Target, a DUF3024 domain-containing protein from Paenibacillus: MDDFTKKRIQKIMDNYTQNAVPEHVKSQMKVNYKIRGNHVTLIEERQAFRSEQWVEMPVAQFRLDEKAWKIYWQDSKGRWHFIDDIEPNEDFETQLKIVDEGHNGMFWG

Starting design, a 69-residue minibinder: DAIVEELFEEFVAEMKAKGTTDYNQDMIFDFARRKLAEKGLLGEYSEDELDNLVFKLEERLNEYYDALQ

A model of the two together, with the target as the first chain:
Amino acid sequence: MDDFTKKRIQKIMDNYTQNAVPEHVKSQMKVNYKIRGNHVTLIEERQAFRSEQWVEMPVAQFRLDEKAWKIYWQDSKGRWHFIDDIEPNEDFETQLKIVDEGHNGMFWG
Amino acid sequence: DAIVEELFEEFVAEMKAKGTTDYNQDMIFDFARRKLAEKGLLGEYSEDELDNLVFKLEERLNEYYDALQ
């Protein structure tokens, strides 16, 4: 993706991940993201039992395809699938809101 | 197209040699980057082109392993 788009996504995701988890939960749970090429992966991190290490659990992946963002979900085998009842949309914040709201419980455990 | 099929066949062969059917997207990215480098082709791919290649390879692998059930 171009640098302007990448910087906009970084700003949106920085703000989202900073505010996604209530203060009293932050010691046990974080929300982070990774940008690579044309995709953004939303990641939940939980502190592993009896460990100071954090375990990453992907929640959703946003893929930019011909100026529109598609939303993918990850199955129990770690494989990504397109969600065909969610329309691709040029507005990333719209797609992020769909994932944040859970889409009938599809995201967020 | 042709490069996706070539990488697909090589990925499946490595999976069989390891005796596993477990893979994730990071493994596909690392595999594609490694194989393209071995073939002298990695420098011909932008970051976006590599992403699109990996997404096509991922779809091909998902199709194959789903059919084995």
């Amino acid at each position: 993706m171009d640098d302007f788009t990448k910087k906009r996504i970084q700003k949106i995701m920085d703000n989202y991940t900073q505010n996604a988890v209530p203060e009293h939960v932050k010691s046990q749970m974080k929300v982070n993201y990774k940008i690579r090429g044309n995709h953004v992966t939303l990641i939940e991190e939980r502190q592993a039992f009896r460990s100071e290490q954090w375990v990453e659990m992907p929640v959703a992946q946003f893929r930019l395809d011909e100026k529109a963002w598609k939303i993918y979900w990850q199955d129990s085998k770690g494989r990504w699938h397109f969600i065909d009842d969610i329309e691709p949309n040029e507005d990333f914040e719209t797609q992020l809101k769909i994932v944040d709201e859970g889409h009938n419980g599809m995201f967020w455990g | 197209d042709a490069i996706v099929e070539e990488l697909f066949e090589e990925f499946v062969a490595e999976m069989k040699a390891k005796g596993t059917t477990d893979y994730n997207q990071d493994m596909i990215f690392d595999f594609a980057r490694r194989k393209l480098a071995e073939k002298g082709l990695l420098g011909e791919y932008s970051e976006d082109e590599l992403d699109n290649l990996v997404f096509k390879l991922e779809e091909r692998l998902n199709e194959y392993y789903d059919a084995l059930q």

The site spans several target strands and their connecting loops. It is polar and positively charged, with Arg36, Arg63 and Arg79 alongside His39, Gln61 and Trp80. The binder meets it mainly with helices 2 and 3 and the loop before helix 2. All structures and effects described here are a model's predictions, plausible but untested by experiment. Mutations are always in the binder, and each mutant is compared with the best design so far.

The D48L mutant is predicted to bind more weakly than the starting design. Binder Asp48, in helix 3, hydrogen bonds to the backbone of target Met1 and rests against target Asn38. A leucine side chain cannot make that bond, which may be why the mutant has no reliable placement.

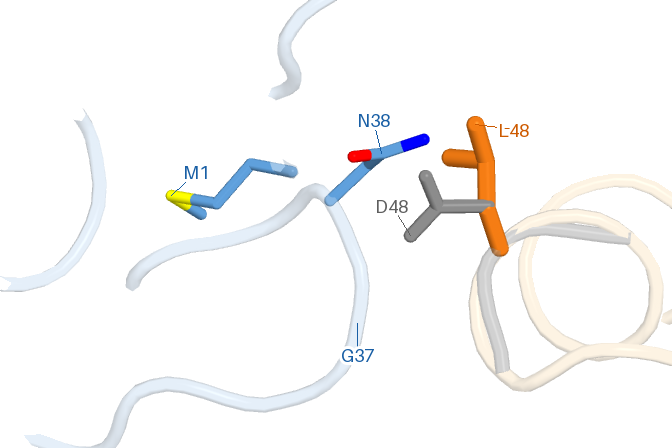
D48L laid onto the earlier pose near target Met1, Gly37 and Asn38, with the old side chain gray, the new one orange and target residues blue. Dashes in these pictures mark polar contacts in a single prediction; a bond that most other predictions lack is treated as absent in the text.

In this binder, E58K is predicted to reduce binding sharply. Glu58, in binder helix 3, forms a salt bridge with target Arg63. Lysine reverses the charge, probably turning attraction into repulsion, so glutamate stays.

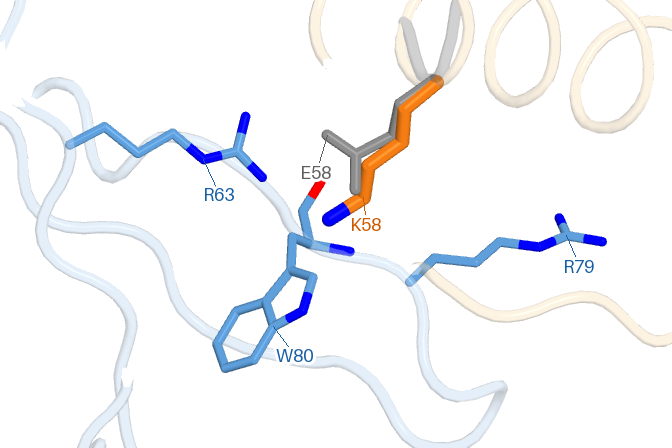
E58K laid onto the earlier pose, with target Arg63, Arg79 and Trp80.

Given N52L, the model expects improved binding. Binder Asn52, in helix 3, only grazes target Asn38, and leucine makes no lasting contact, so the benefit seems indirect. Elsewhere, binder Asp22 now lies against target Lys77, the backbone of binder Tyr23 bonds to that lysine's backbone, and binder Gln25 gains a hydrogen bond to target His39. Binder Phe55 loses touch with target Arg63, and binder Asn62 loses its bond to the backbone of target Trp80. N52L is carried forward.

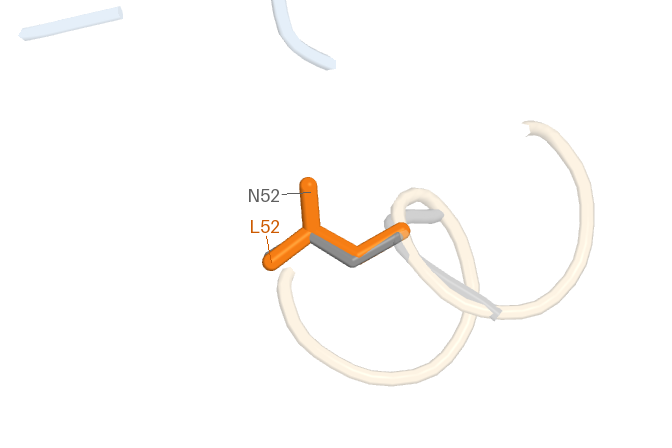
N52L, with the old binder laid onto the new pose and no target residue close enough to draw.

The mutant combining N24D, E58P and Q69M is expected to bind far more weakly than the best design so far. In the binder, loop residue Asn24 touches target Gly78, while terminal Gln69 has no regular partner. Proline at 58 removes the salt bridge and may distort helix 3, making it a reasonable suspect, though its effect is not isolated.

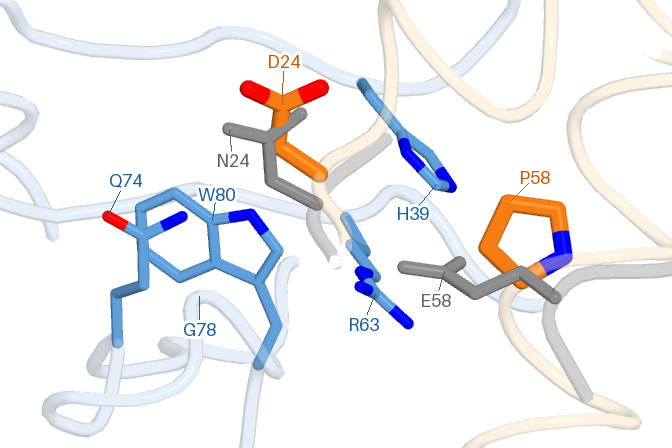
N24D and E58P, with target Arg63, Gly78 and Trp80.

Together, Y23D, Q25Y and F55Y greatly reduce predicted binding. Besides its backbone bond, binder Tyr23 leans on target Arg79 and hydrogen bonds to it. Binder Gln25, in helix 2, bonds to target His39 and Gln61, and binder Phe55, in helix 3, covers target Arg36, Gly37 and His39. With three interface positions changed and no dependable model of the complex, the blame cannot be divided.

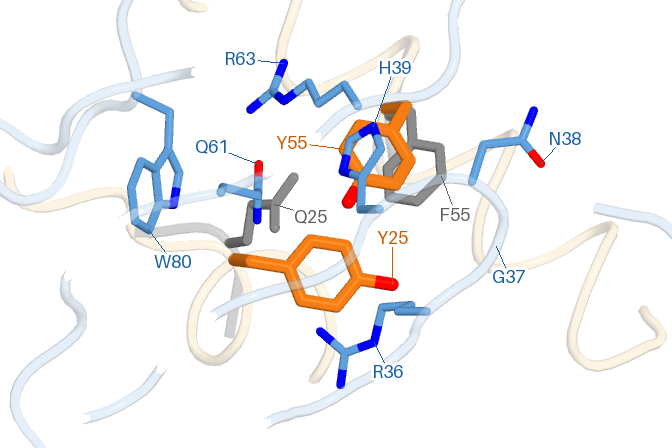
Q25Y and F55Y laid onto the earlier pose, with target Arg36, His39, Gln61 and Trp80.

Given D51V, the model expects greatly diminished binding. Binder Asp51, in helix 3, sits against target Gly37 and hydrogen bonds to its backbone. Valine has no polar group to offer that backbone and is a poor helix former, either of which could explain the loss.

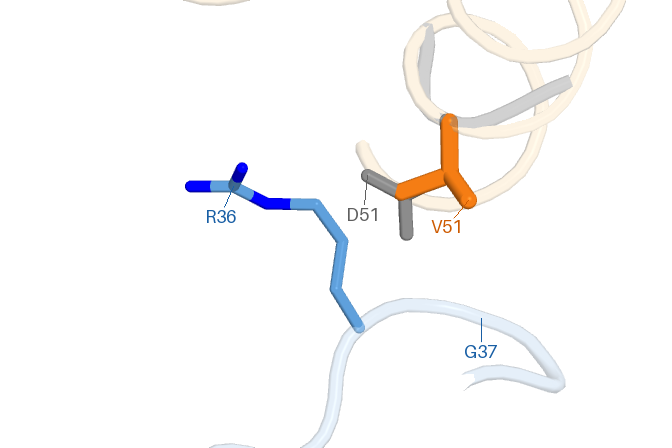
D51V laid onto the earlier pose, with target Arg36 and Gly37.

The mutant carrying D22N, F55T and E59D is predicted to bind more weakly. The binder loop loses a negative charge beside target Lys77, and a small threonine replaces the broad ring at 55. Binder Glu59, in helix 3, has no persistent contact, so the first two changes are the likelier causes.

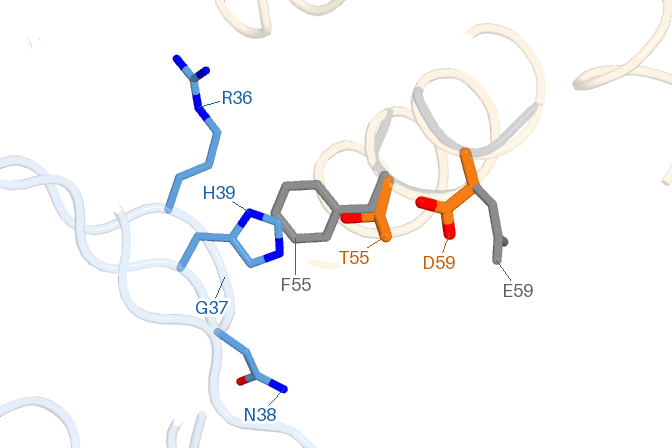
F55T and E59D laid onto the earlier pose, with target Arg36 through His39.

In this binder, the combination of T21P, E49K and F55L is predicted to cut binding severely. Binder loop residue Thr21 bonds through its backbone to target Arg79, an arrangement that proline could disturb. E49K adds positive charge to helix 3 at a position with no regular target contact, and F55L removes an aromatic ring. Any of these may contribute.

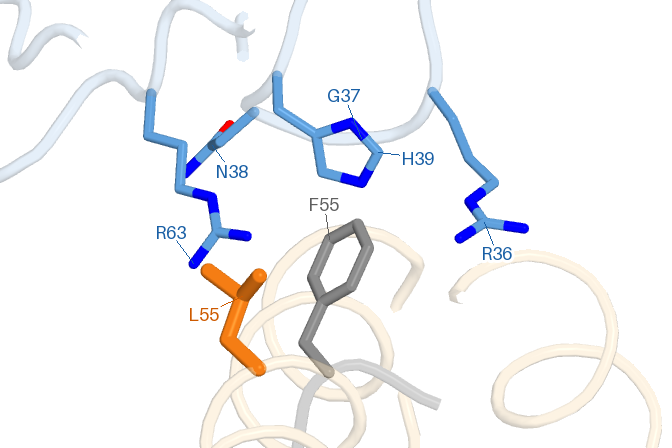
F55L from the triple mutant, with target Arg36 through His39 and Arg63.

Given D22K, D26F and Y65F, predicted binding is greatly diminished. Binder Asp26, in helix 2, forms a salt bridge with target Arg36 that phenylalanine cannot keep, and D22K puts a like charge near target Lys77. Binder Tyr65, which lies against target Arg79 from helix 3, loses only its hydroxyl. Removing two acids facing a basic surface is a plausible cause, although the mutations are not separated.

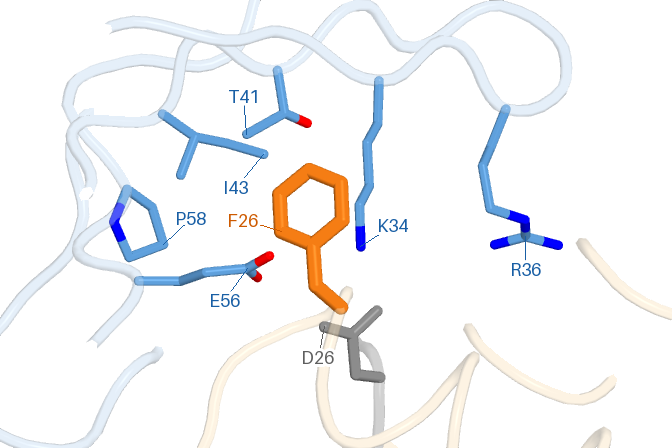
D26F, with nearby target residues including Lys34 and Arg36.

The F55Q mutant is expected to bind less well than the best design so far. This isolates binder position 55, and the complex can no longer be modelled with confidence. Flexible, polar glutamine probably cannot reproduce the flat face that phenylalanine lays over target Arg36, Gly37 and His39.

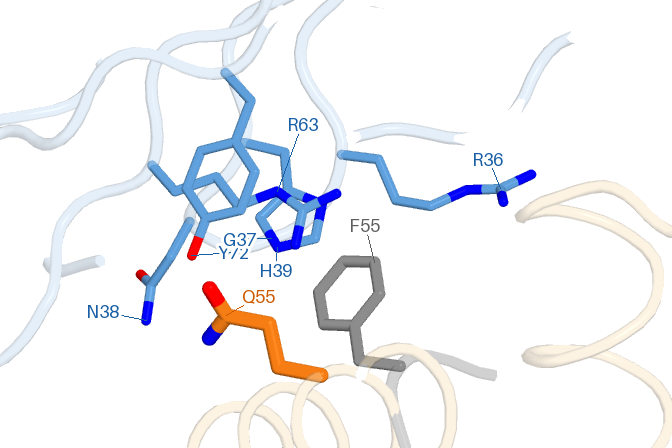
F55Q, with target Arg36 through His39, Arg63 and Tyr72.

On its own, F55L is predicted to reduce binding sharply, so it could account for the loss seen when it comes with T21P and E49K. Leucine is hydrophobic yet fares worse than glutamine. The target patch around Gly37 therefore seems to favor the ring's shape over greasiness alone, though the contacts do not explain the order of the two replacements.

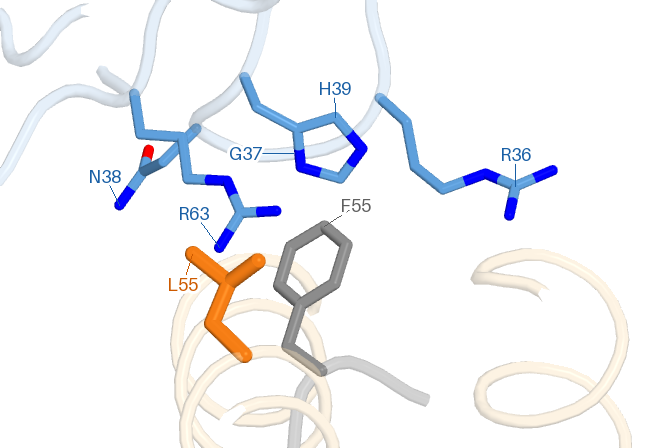
F55L alone, with target Arg36 through His39 and Arg63.

Given A37K, D48E and D66E, the model expects improved binding. Binder position 37 is in helix 2, and the other two are in helix 3. None holds a steady target contact before or after, since binder Asp48 no longer has its starting contacts at this stage. The interface does not explain the gain, and no single mutation can take credit. All three join N52L in the best design so far.

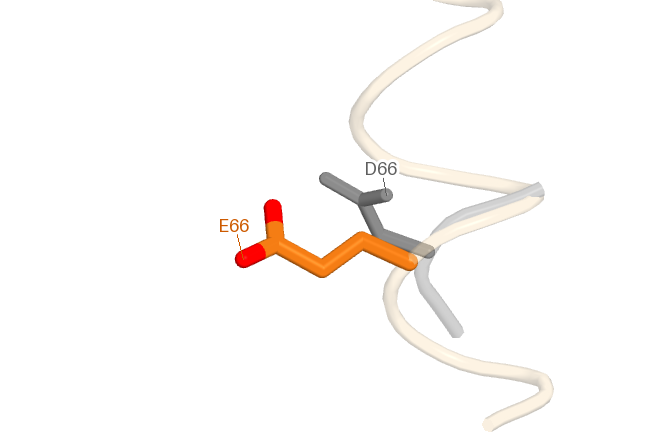
D66E, with no target residue close enough to draw.

The Q25I mutant is predicted to show far weaker binding. The amide of binder Gln25 can both donate and accept hydrogen bonds, which suits target His39 and Gln61. Isoleucine's side chain does neither, and losing both bonds probably explains why no convincing complex emerges.

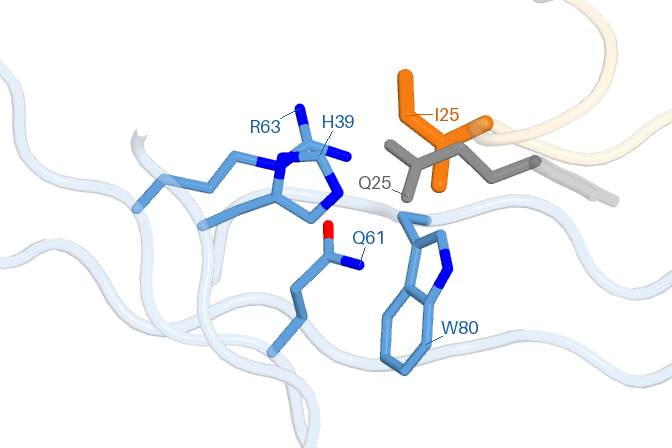
Q25I, with target His39, Gln61, Arg63 and Trp80.

In this binder, F29W reduces predicted binding. Binder Phe29, in helix 2, rests on target Arg36, and tryptophan does too, but binder Tyr65 loses its contact with target Arg79. The larger ring may shift the binder enough to loosen another part of the interface.

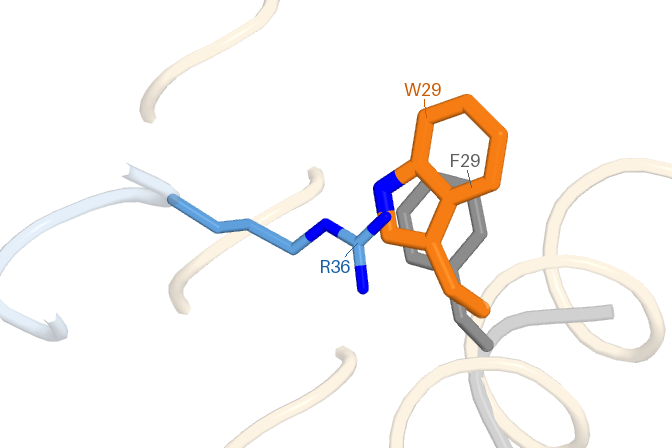
F29W, with target Arg36.

Given T21F, the model expects greatly diminished binding. Binder Thr21 reaches target Arg79 through its backbone, which phenylalanine could in principle also do. The bulky ring may instead crowd or reshape the loop, but the mutant's placement is too uncertain to tell.

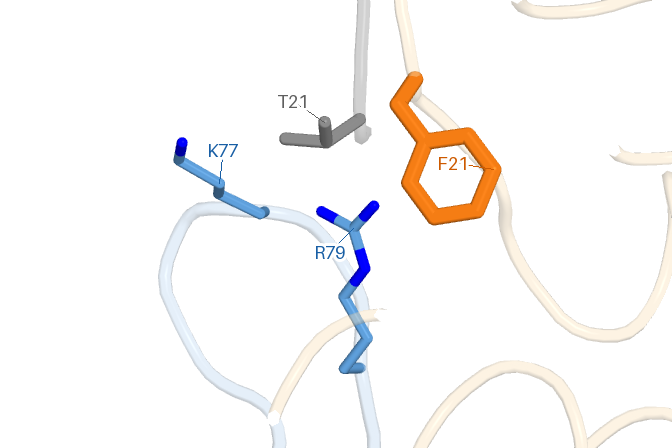
T21F, with target Lys77 and Arg79.

The Y23G mutant is expected to bind far more strongly than the best design so far. Glycine gives up the tyrosine's contacts with target Arg79 but keeps the backbone bond to target Lys77. Binder Asn62 now settles against target Arg79, while binder Asp22 leaves target Lys77. Glycine's small size and flexibility may let the loop and helix 3 fit better, and the mutation is kept.

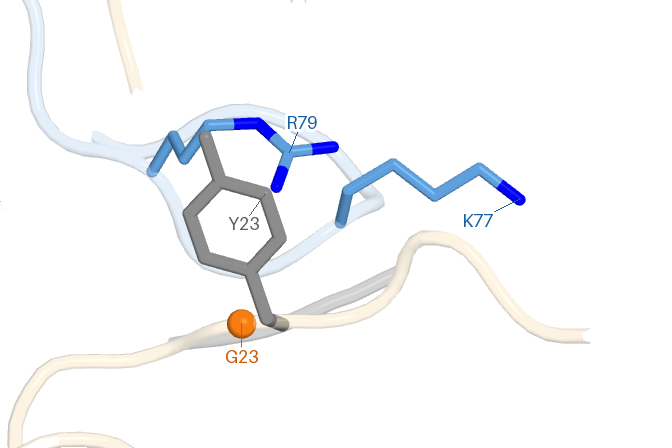
Y23G, with target Lys77 and Arg79.

The best design overall carries Y23G, A37K, D48E, N52L and D66E. Its interface is modelled with confidence, and it is predicted to bind far better than the start.

Final design: DAIVEELFEEFVAEMKAKGTTDGNQDMIFDFARRKLKEKGLLGEYSEEELDLLVFKLEERLNEYYEALQ

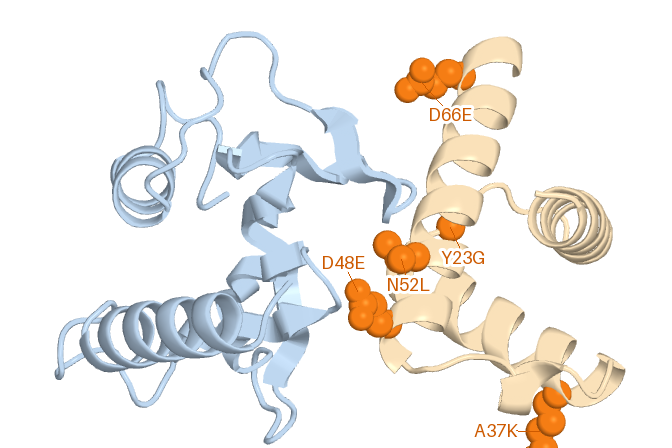
The final complex, with the target pale blue, the binder pale orange and side chains that differ from the start as orange spheres.

Against this target, the predictions favor acidic side chains facing the arginines: binder Asp26 for target Arg36, and binder Glu58 for target Arg63. They also favor well-placed hydrogen bonding groups, with binder Gln25 meeting target His39 and Gln61, and binder Asp51 meeting the backbone of target Gly37. Phenylalanine is the preferred residue among those tried at binder positions 29 and 55, both lying on target Arg36. Binder Asn62 and Tyr65 add packing against target Arg79.

The binder loop hydrogen bonds to target Lys77 and Arg79 through its backbone, and is predicted to do best with threonine at 21 and glycine at 23. Positions without steady contacts matter too, as the model favors binder Leu52 and, as a group, Lys37, Glu48 and Glu66. The predictions argue against reversing the charge at 58, replacing polar contacts with hydrophobic side chains, removing the ring at 55, and adding bulk at 21 or 29.